The target is a response regulator receiver domain protein from Bacteriovorax sp. BSW11_IV.

Target sequence: MRQGPALMKKIYFIERDRFLREFYEGFGKKYGVECYTDDSGIESTYIIKDMAPDVISLDVKTAIEVGLDEMMNVLNEEVISQIPVVLIQNPDEDLPEVLAKRAKKVLVRPLAIERLIDDLLE

Starting nanobody, numbered sequentially along the chain: QVQLQESGGGLVQAGGSLRLSCAVSGSISGINALGWYRQAPGKQREFVASIVGGYYRVYRDSVKGRFTISRDNAKNTVYLQMNSLKPEDTAVYYCNAKRLFNIGSPGRDRYWGQGTQVTVSS

Structure prediction before any mutation:
Amino acid sequence: MRQGPALMKKIYFIERDRFLREFYEGFGKKYGVECYTDDSGIESTYIIKDMAPDVISLDVKTAIEVGLDEMMNVLNEEVISQIPVVLIQNPDEDLPEVLAKRAKKVLVRPLAIERLIDDLLE
Amino acid sequence: QVQLQESGGGLVQAGGSLRLSCAVSGSISGINALGWYRQAPGKQREFVASIVGGYYRVYRDSVKGRFTISRDNAKNTVYLQMNSLKPEDTAVYYCNAKRLFNIGSPGRDRYWGQGTQVTVSS
Repeated sequence: MRQGPALMKKIYFIERDRFLREFYEGFGKKYGVECYTDDSGIESTYIIKDMAPDVISLDVKTAIEVGLDEMMNVLNEEVISQIPVVLIQNPDEDLPEVLAKRAKKVLVRPLAIERLIDDLLE
Repeated sequence: QVQLQESGGGLVQAGGSLRLSCAVSGSISGINALGWYRQAPGKQREFVASIVGGYYRVYRDSVKGRFTISRDNAKNTVYLQMNSLKPEDTAVYYCNAKRLFNIGSPGRDRYWGQGTQVTVSS
């Protein structure tokens, strides 16, 4: 059993696909975690710092489409750089080296949905 | 509903300047990020600049030092001052409004203008 609500894990999903964002928000409640979503992340430096999520889940295609340099500026900000990043990648997508070096792990779709929260937090 | 109306686009020689404006109206409660994206022919829409909370400014790296975003809160208008324009800045520029931290409806709370053409001739 998790400790009281003040100690719930927070997952911050950066994902451009609206249906995936809605899925993540509803799915997280099943496992007693707080799931937050953002369709770009690059506007969000101060919000991410203030929220202090336990992990950032970053869709690789999203990072490329919104701006890889701008994404890395966020992810490497002094405080945010201490937050683990897990990349979510489709098969056959190129993985930019700068993202690979920043992330603690890469999950490749299709994901084992029943394992997703654990895979993000481990 | 949020309405965004851009103005200020046009044709300019390389090295020149333009100032884009975006008037924001409608149900603007909770909108806390205003900014600009652009799309060149054959490319995906890309981030240019954003102002968050009326004070925090984020720029695409390729425009830093050349473009300045600002906001007039009394008029709910955001401006993009574009200096030292280059042919690669040629694109349709879209004003954008977003609520950060709107967990229940992230995709529904992003709004776009119809765009204004910026053409930079060599």

All structures and effects described here come from computation, and none has been measured.

## Mutant 1: S50D, L100R, G107H

In the starting design, the first template, L100 of CDR3 packs against the target's I47. S50 in CDR2 grazes the target's E43, and G107 in CDR3 its R18. The predicted effect on binding is a large impairment. No reliable pose emerges. An acid beside a glutamate and a charge against an isoleucine are both plausible causes, but the three mutations cannot be separated.

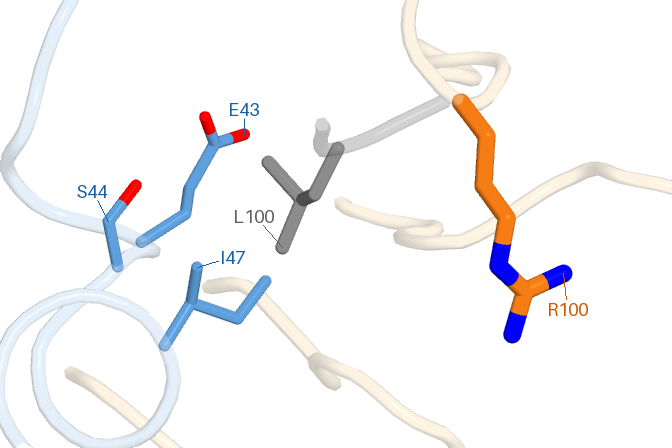
L100R near the target's E43, S44 and I47, laid onto the template's pose, with the old side chain gray, the new one orange and target residues blue. The close-ups each come from a single predicted structure, whose polar contacts are dashed; the discussion ignores those that don't recur across predictions.

## Mutant 2: G107S

G107, which skims the target's R18, now changes alone. The mutant's computed affinity seems about the same as the template's. The serine brushes the target's E25 instead, and trading one marginal contact for another probably matters little.

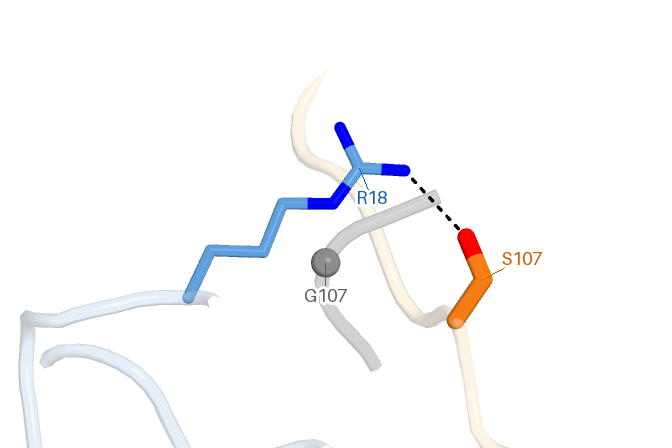
G107S with the target's R18, the template laid onto the new pose.

## Mutant 3: Y56H, P106A

Y56 in CDR2 rests on the target's T45, while P106 in CDR3 just reaches its E25. Mutant and template are predicted to bind about equally. H56 packs against and hydrogen-bonds to the target's Y46, and A106 has no lasting contact. The new CDR2 contacts may simply offset the old, and the template stays.

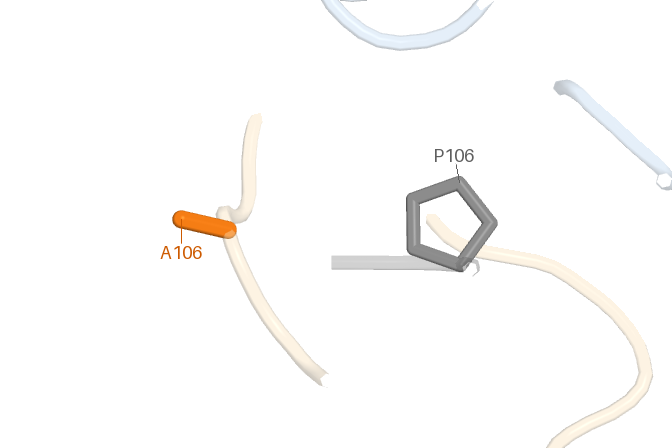
P106A, the template laid onto the new pose, with no target residue near enough to draw.

## Mutant 4: L100N

This mutation replaces only the leucine that lies against the target's I47. The predicted result is a large impairment. The mutant cannot be placed on the target with confidence. Asparagine is close to leucine in size but polar, so the likely cost is the loss of a hydrophobic pairing on which this template depends.

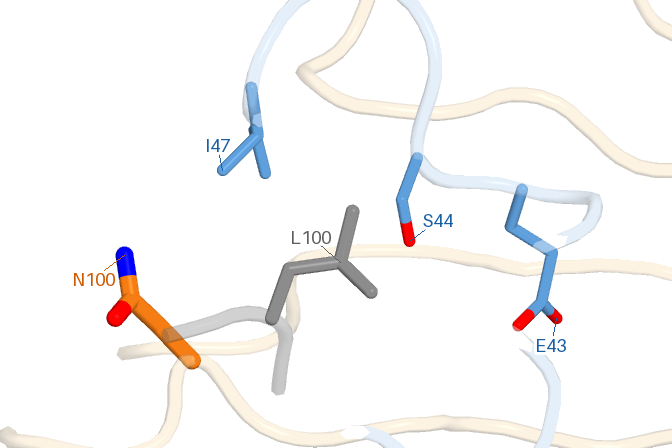
L100N near the target's E43, S44 and I47, laid onto the template's pose.

## Mutant 5: S50H, N96F

S50 in CDR2 and N96 in CDR3 both sit at the fringe of the target's E43. Computed affinity appears far lower than the template's. Again there is no dependable pose. Two rings may crowd the space that the glutamate occupies, though either could be responsible.

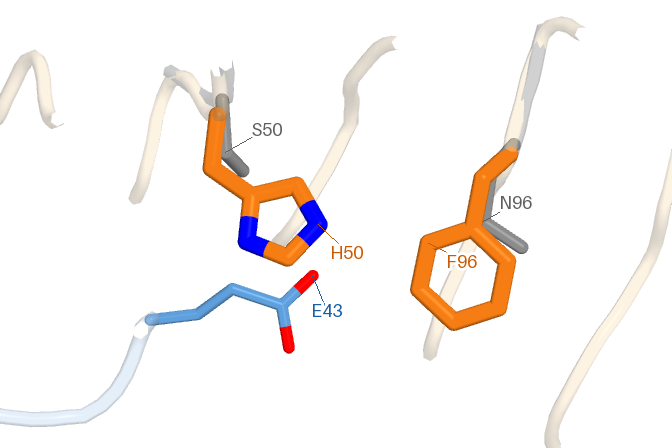
S50H and N96F around the target's E43, laid onto the template's pose.

## Mutant 6: P106V, R108S

In CDR3, P106 lightly touches the target's E25, and R108 has no stable partner. Set against the template, the mutant is predicted to bind more tightly. V106 packs on the target's E25 and Y36 and forms a backbone-to-backbone hydrogen bond with T37, while S108 skims the target's R21, T37, D38 and D39. The binder's Y56 leaves the target's T45, and its I103 leaves Y36.

Valine has the backbone NH that proline lacks and favors an extended chain, which may help the loop pair with the target's strand. Alanine made no such bond in mutant 3, so the branched side chain or the accompanying R108S probably matters too. Both mutations enter the template.

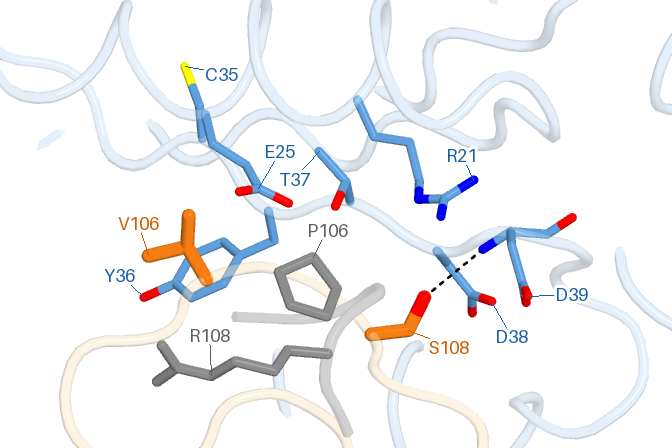
P106V and R108S beside the target's E25, Y36, T37 and neighbors, the previous template laid onto the new pose.

## Mutant 7: G53R, F101P, I103P

G53 in CDR2 and I103 in CDR3 make no persistent contact, whereas F101 in CDR3 lies against the target's Y12, Y36, I47 and M51. The predicted effect on binding is an improvement. R53 packs on the target's Y46, and the binder's Y56 returns to T45 from Y46. P101 retains only the target's Y12 and Y36, and P103 grazes the latter.

Proline rings sit well against aromatic rings and may stiffen the loop, while arginine offers tyrosine a long surface. No one mutation can be credited, and all three join the template.

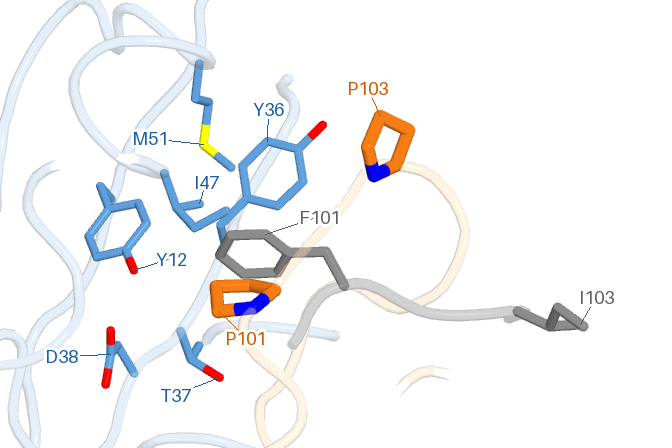
F101P and I103P near the target's Y12, Y36, I47 and M51.

## Mutant 8: P101F, N102S, V106S

P101 packs on the target's Y12 and Y36, and N102 brushes Y36. V106 contacts the target's E25 and Y36 and bonds to the T37 backbone. The mutant's modelled affinity seems lower than the template's.

F101 regains the target's I47 and M51, but S102 loses contact, and S106 gives up E25 while keeping the other two partners. The binder's D61 also loses its hydrogen bond to the target's N73. Extra hydrophobic contact evidently does not compensate for the other changes, perhaps including a looser loop.

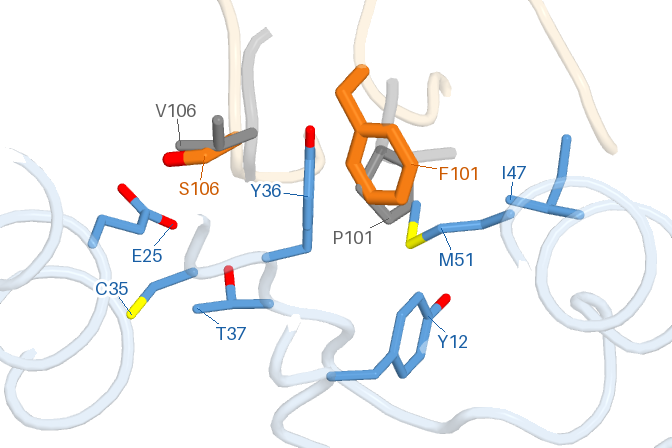
P101F and V106S with the target's Y12, E25, Y36, T37, I47 and M51.

## Mutant 9: G107L, S108R

G107 skims the target's E25 and T37, and S108 its T37, D38 and D39. Relative to the template, the mutant is predicted to bind far more weakly. L107 packs on the target's D38, and R108 forms a salt bridge with E25. However, V106 loses both the target's Y36 and the backbone bond to T37, and Y56 displaces R53 on the target's Y46. The added bulk probably pushes CDR3 off the strand, at a cost one salt bridge cannot repay.

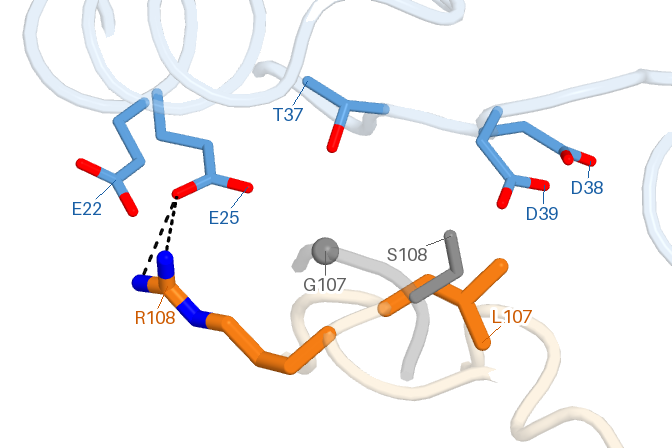
G107L and S108R among the target's E22, E25, T37, D38 and D39.

## Mutant 10: L100M, R110T

L100 lies on the target's I47. R110, also in CDR3, forms salt bridges with the target's D39 and E43 and a hydrogen bond with S40. The predicted effect is a large impairment.

M100 keeps the target's I47 and adds E43 and S44, but T110 merely grazes D39. The binder's K98 loses its salt bridge to the target's D38, and CDR2 rearranges, with R53 reaching the target's D50. Weakened charge pairing over this acidic loop is the likeliest cause, although methionine is not tested alone.

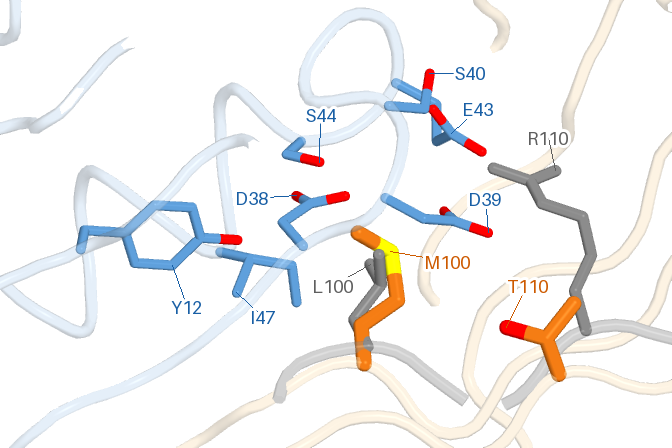
L100M and R110T with the target's D38, D39, S40, E43 and I47.

## Mutant 11: R53Y

R53 packs against the target's Y46. Computed affinity appears essentially unchanged from the template's. Y53 covers the same tyrosine, joined by the binder's Y56, and A33 in CDR1 settles on the target's E43. Either long side chain can apparently supply the packing, and the template keeps arginine.

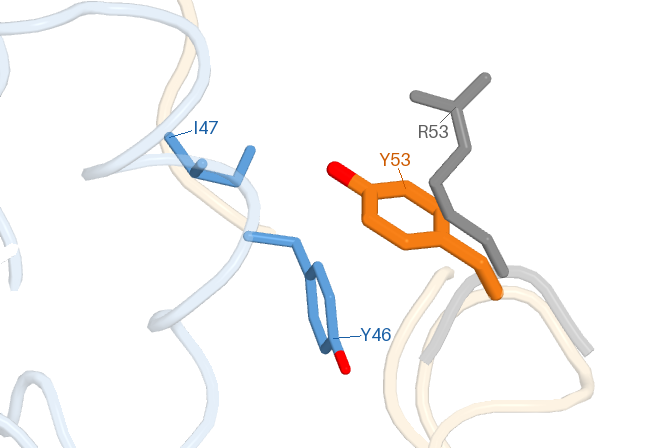
R53Y beside the target's Y46 and I47.

## Mutant 12: N102G

N102 makes only glancing contact with the target's Y36. The mutant is predicted to bind more tightly than the template. G102 touches Y36 just as lightly, so local contacts do not explain the gain. Elsewhere, A33 packs on the target's E43 and R53 forms a salt bridge with D50. Glycine may let the loop turn more easily between its two prolines, seating the binder better. N102G passes into the template.

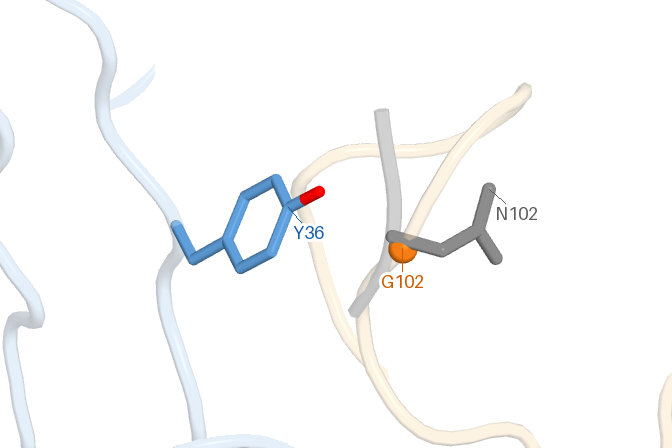
N102G next to the target's Y36.

## Mutant 13: L100D, G107S

L100 packs on the target's I47, and G107 skims its E25 and T37. The predicted effect on binding is an impairment. D100 still lies against the target's I47, and S107 hydrogen-bonds to E25. The framework and CDR2 gain contacts, but Y56 leaves the target's T45, and K98 loses its bonds to S40 and E43.

Since G107S was neutral in an earlier template, suspicion falls on aspartate, a poor partner for isoleucine and a like charge near the acidic loop.

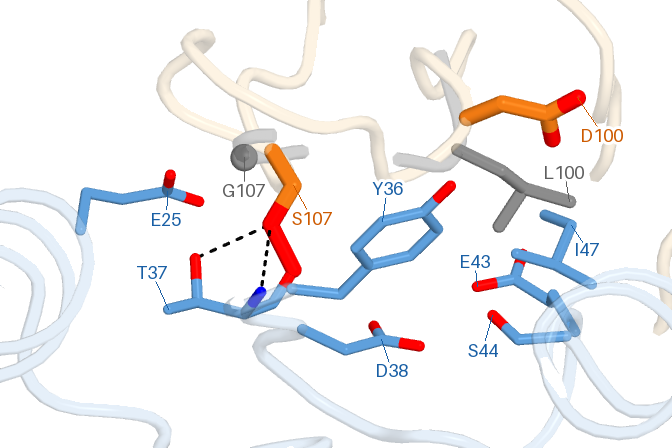
L100D and G107S with the target's E25, T37, E43 and I47.

## Mutant 14: A33R, P101F, S108H

A33 rests on the target's E43, P101 on its Y12 and Y36, and S108 hydrogen-bonds to its D39 backbone. Modelled affinity seems far lower than the template's.

R33 forms a salt bridge with the target's D38, but F101 only grazes Y36 and T37, and H108 only R21. The target's E43 exchanges partners, losing its hydrogen bond with the binder's Y37, and K98 lets go of the target's S40. Three larger side chains probably shift the binder out of its close fit.

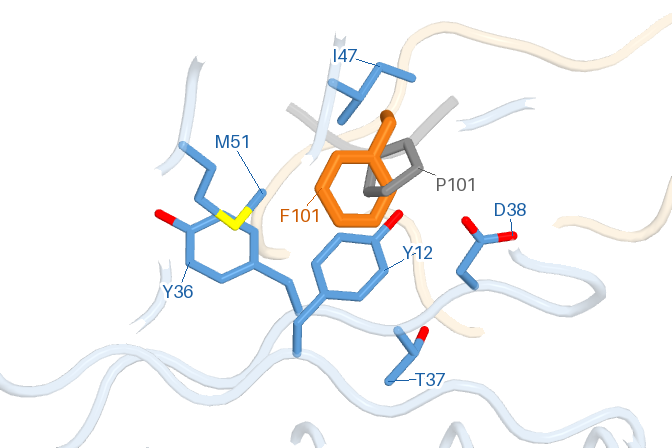
P101F near the target's Y12, Y36, T37, I47 and M51.

## Mutant 15: Y56H, V106A, G107S

Y56 covers the target's T45 and Y46. V106 packs on the target's E25 and Y36 and bonds to T37, while G107 skims E25 and T37. Compared with the template, the mutant is predicted to bind more weakly.

H56 keeps only the target's Y46, and A106 only the backbone bond. S107 packs on and hydrogen-bonds to the target's E25, and S108 adds a backbone bond to T37, while K98 and R110 lose some packing on the acidic loop. The new hydrogen bonds apparently fail to replace the lost side-chain packing.

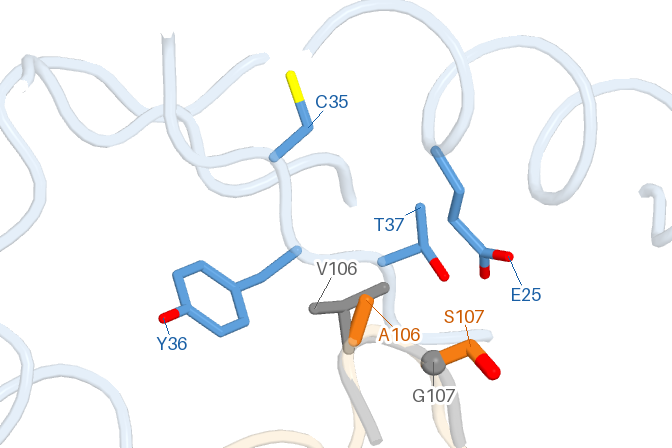
V106A and G107S with the target's E25, C35, Y36 and T37.

## What the predictions favor

The best design is mutant 12, which carries G53R, F101P, N102G, I103P, P106V and R108S. It has a confidently modelled interface and is predicted to bind far better than the starting nanobody.

Final sequence: QVQLQESGGGLVQAGGSLRLSCAVSGSISGINALGWYRQAPGKQREFVASIVRGYYRVYRDSVKGRFTISRDNAKNTVYLQMNSLKPEDTAVYYCNAKRLPGPGSVGSDRYWGQGTQVTVSS

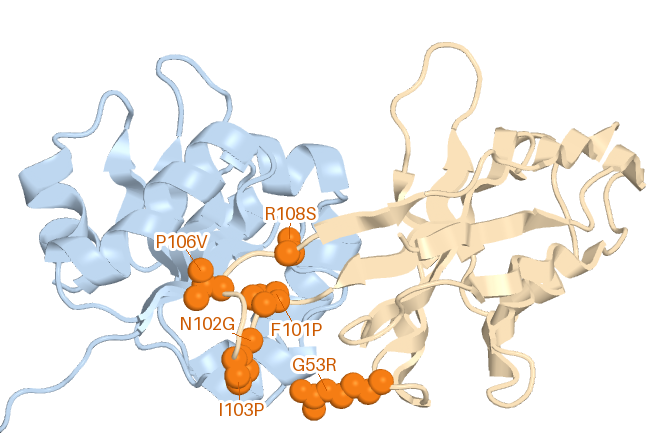
The final complex, with the target pale blue, the binder pale orange and the side chains that differ from the start as orange spheres.

The predictions favor positive charge at binder positions 98 and 110, facing the target's D38, D39 and E43, and leucine at 100 against its I47. Along the target's Y36 and T37, they favor valine at 106, which combines packing with a backbone bond, followed by small residues at 107 and 108. Proline, glycine and proline suit positions 101 to 103, although only the glycine's benefit is isolated.

In CDR2, arginine or tyrosine at 53 and tyrosine at 56 cover the target's T45 and Y46. The framework contributes too, with Y37 on the target's E43, F47 on I42, R60 on E70 and D61 on N73, but these positions are untested.

The predictions argue against a polar residue at 100. On the evidence of combined mutations, they also discourage removing R110, shrinking V106, restoring F101, and adding bulk at 107 and 108 or around the target's E43. A new salt bridge is a poor trade when it disturbs the fit of CDR3.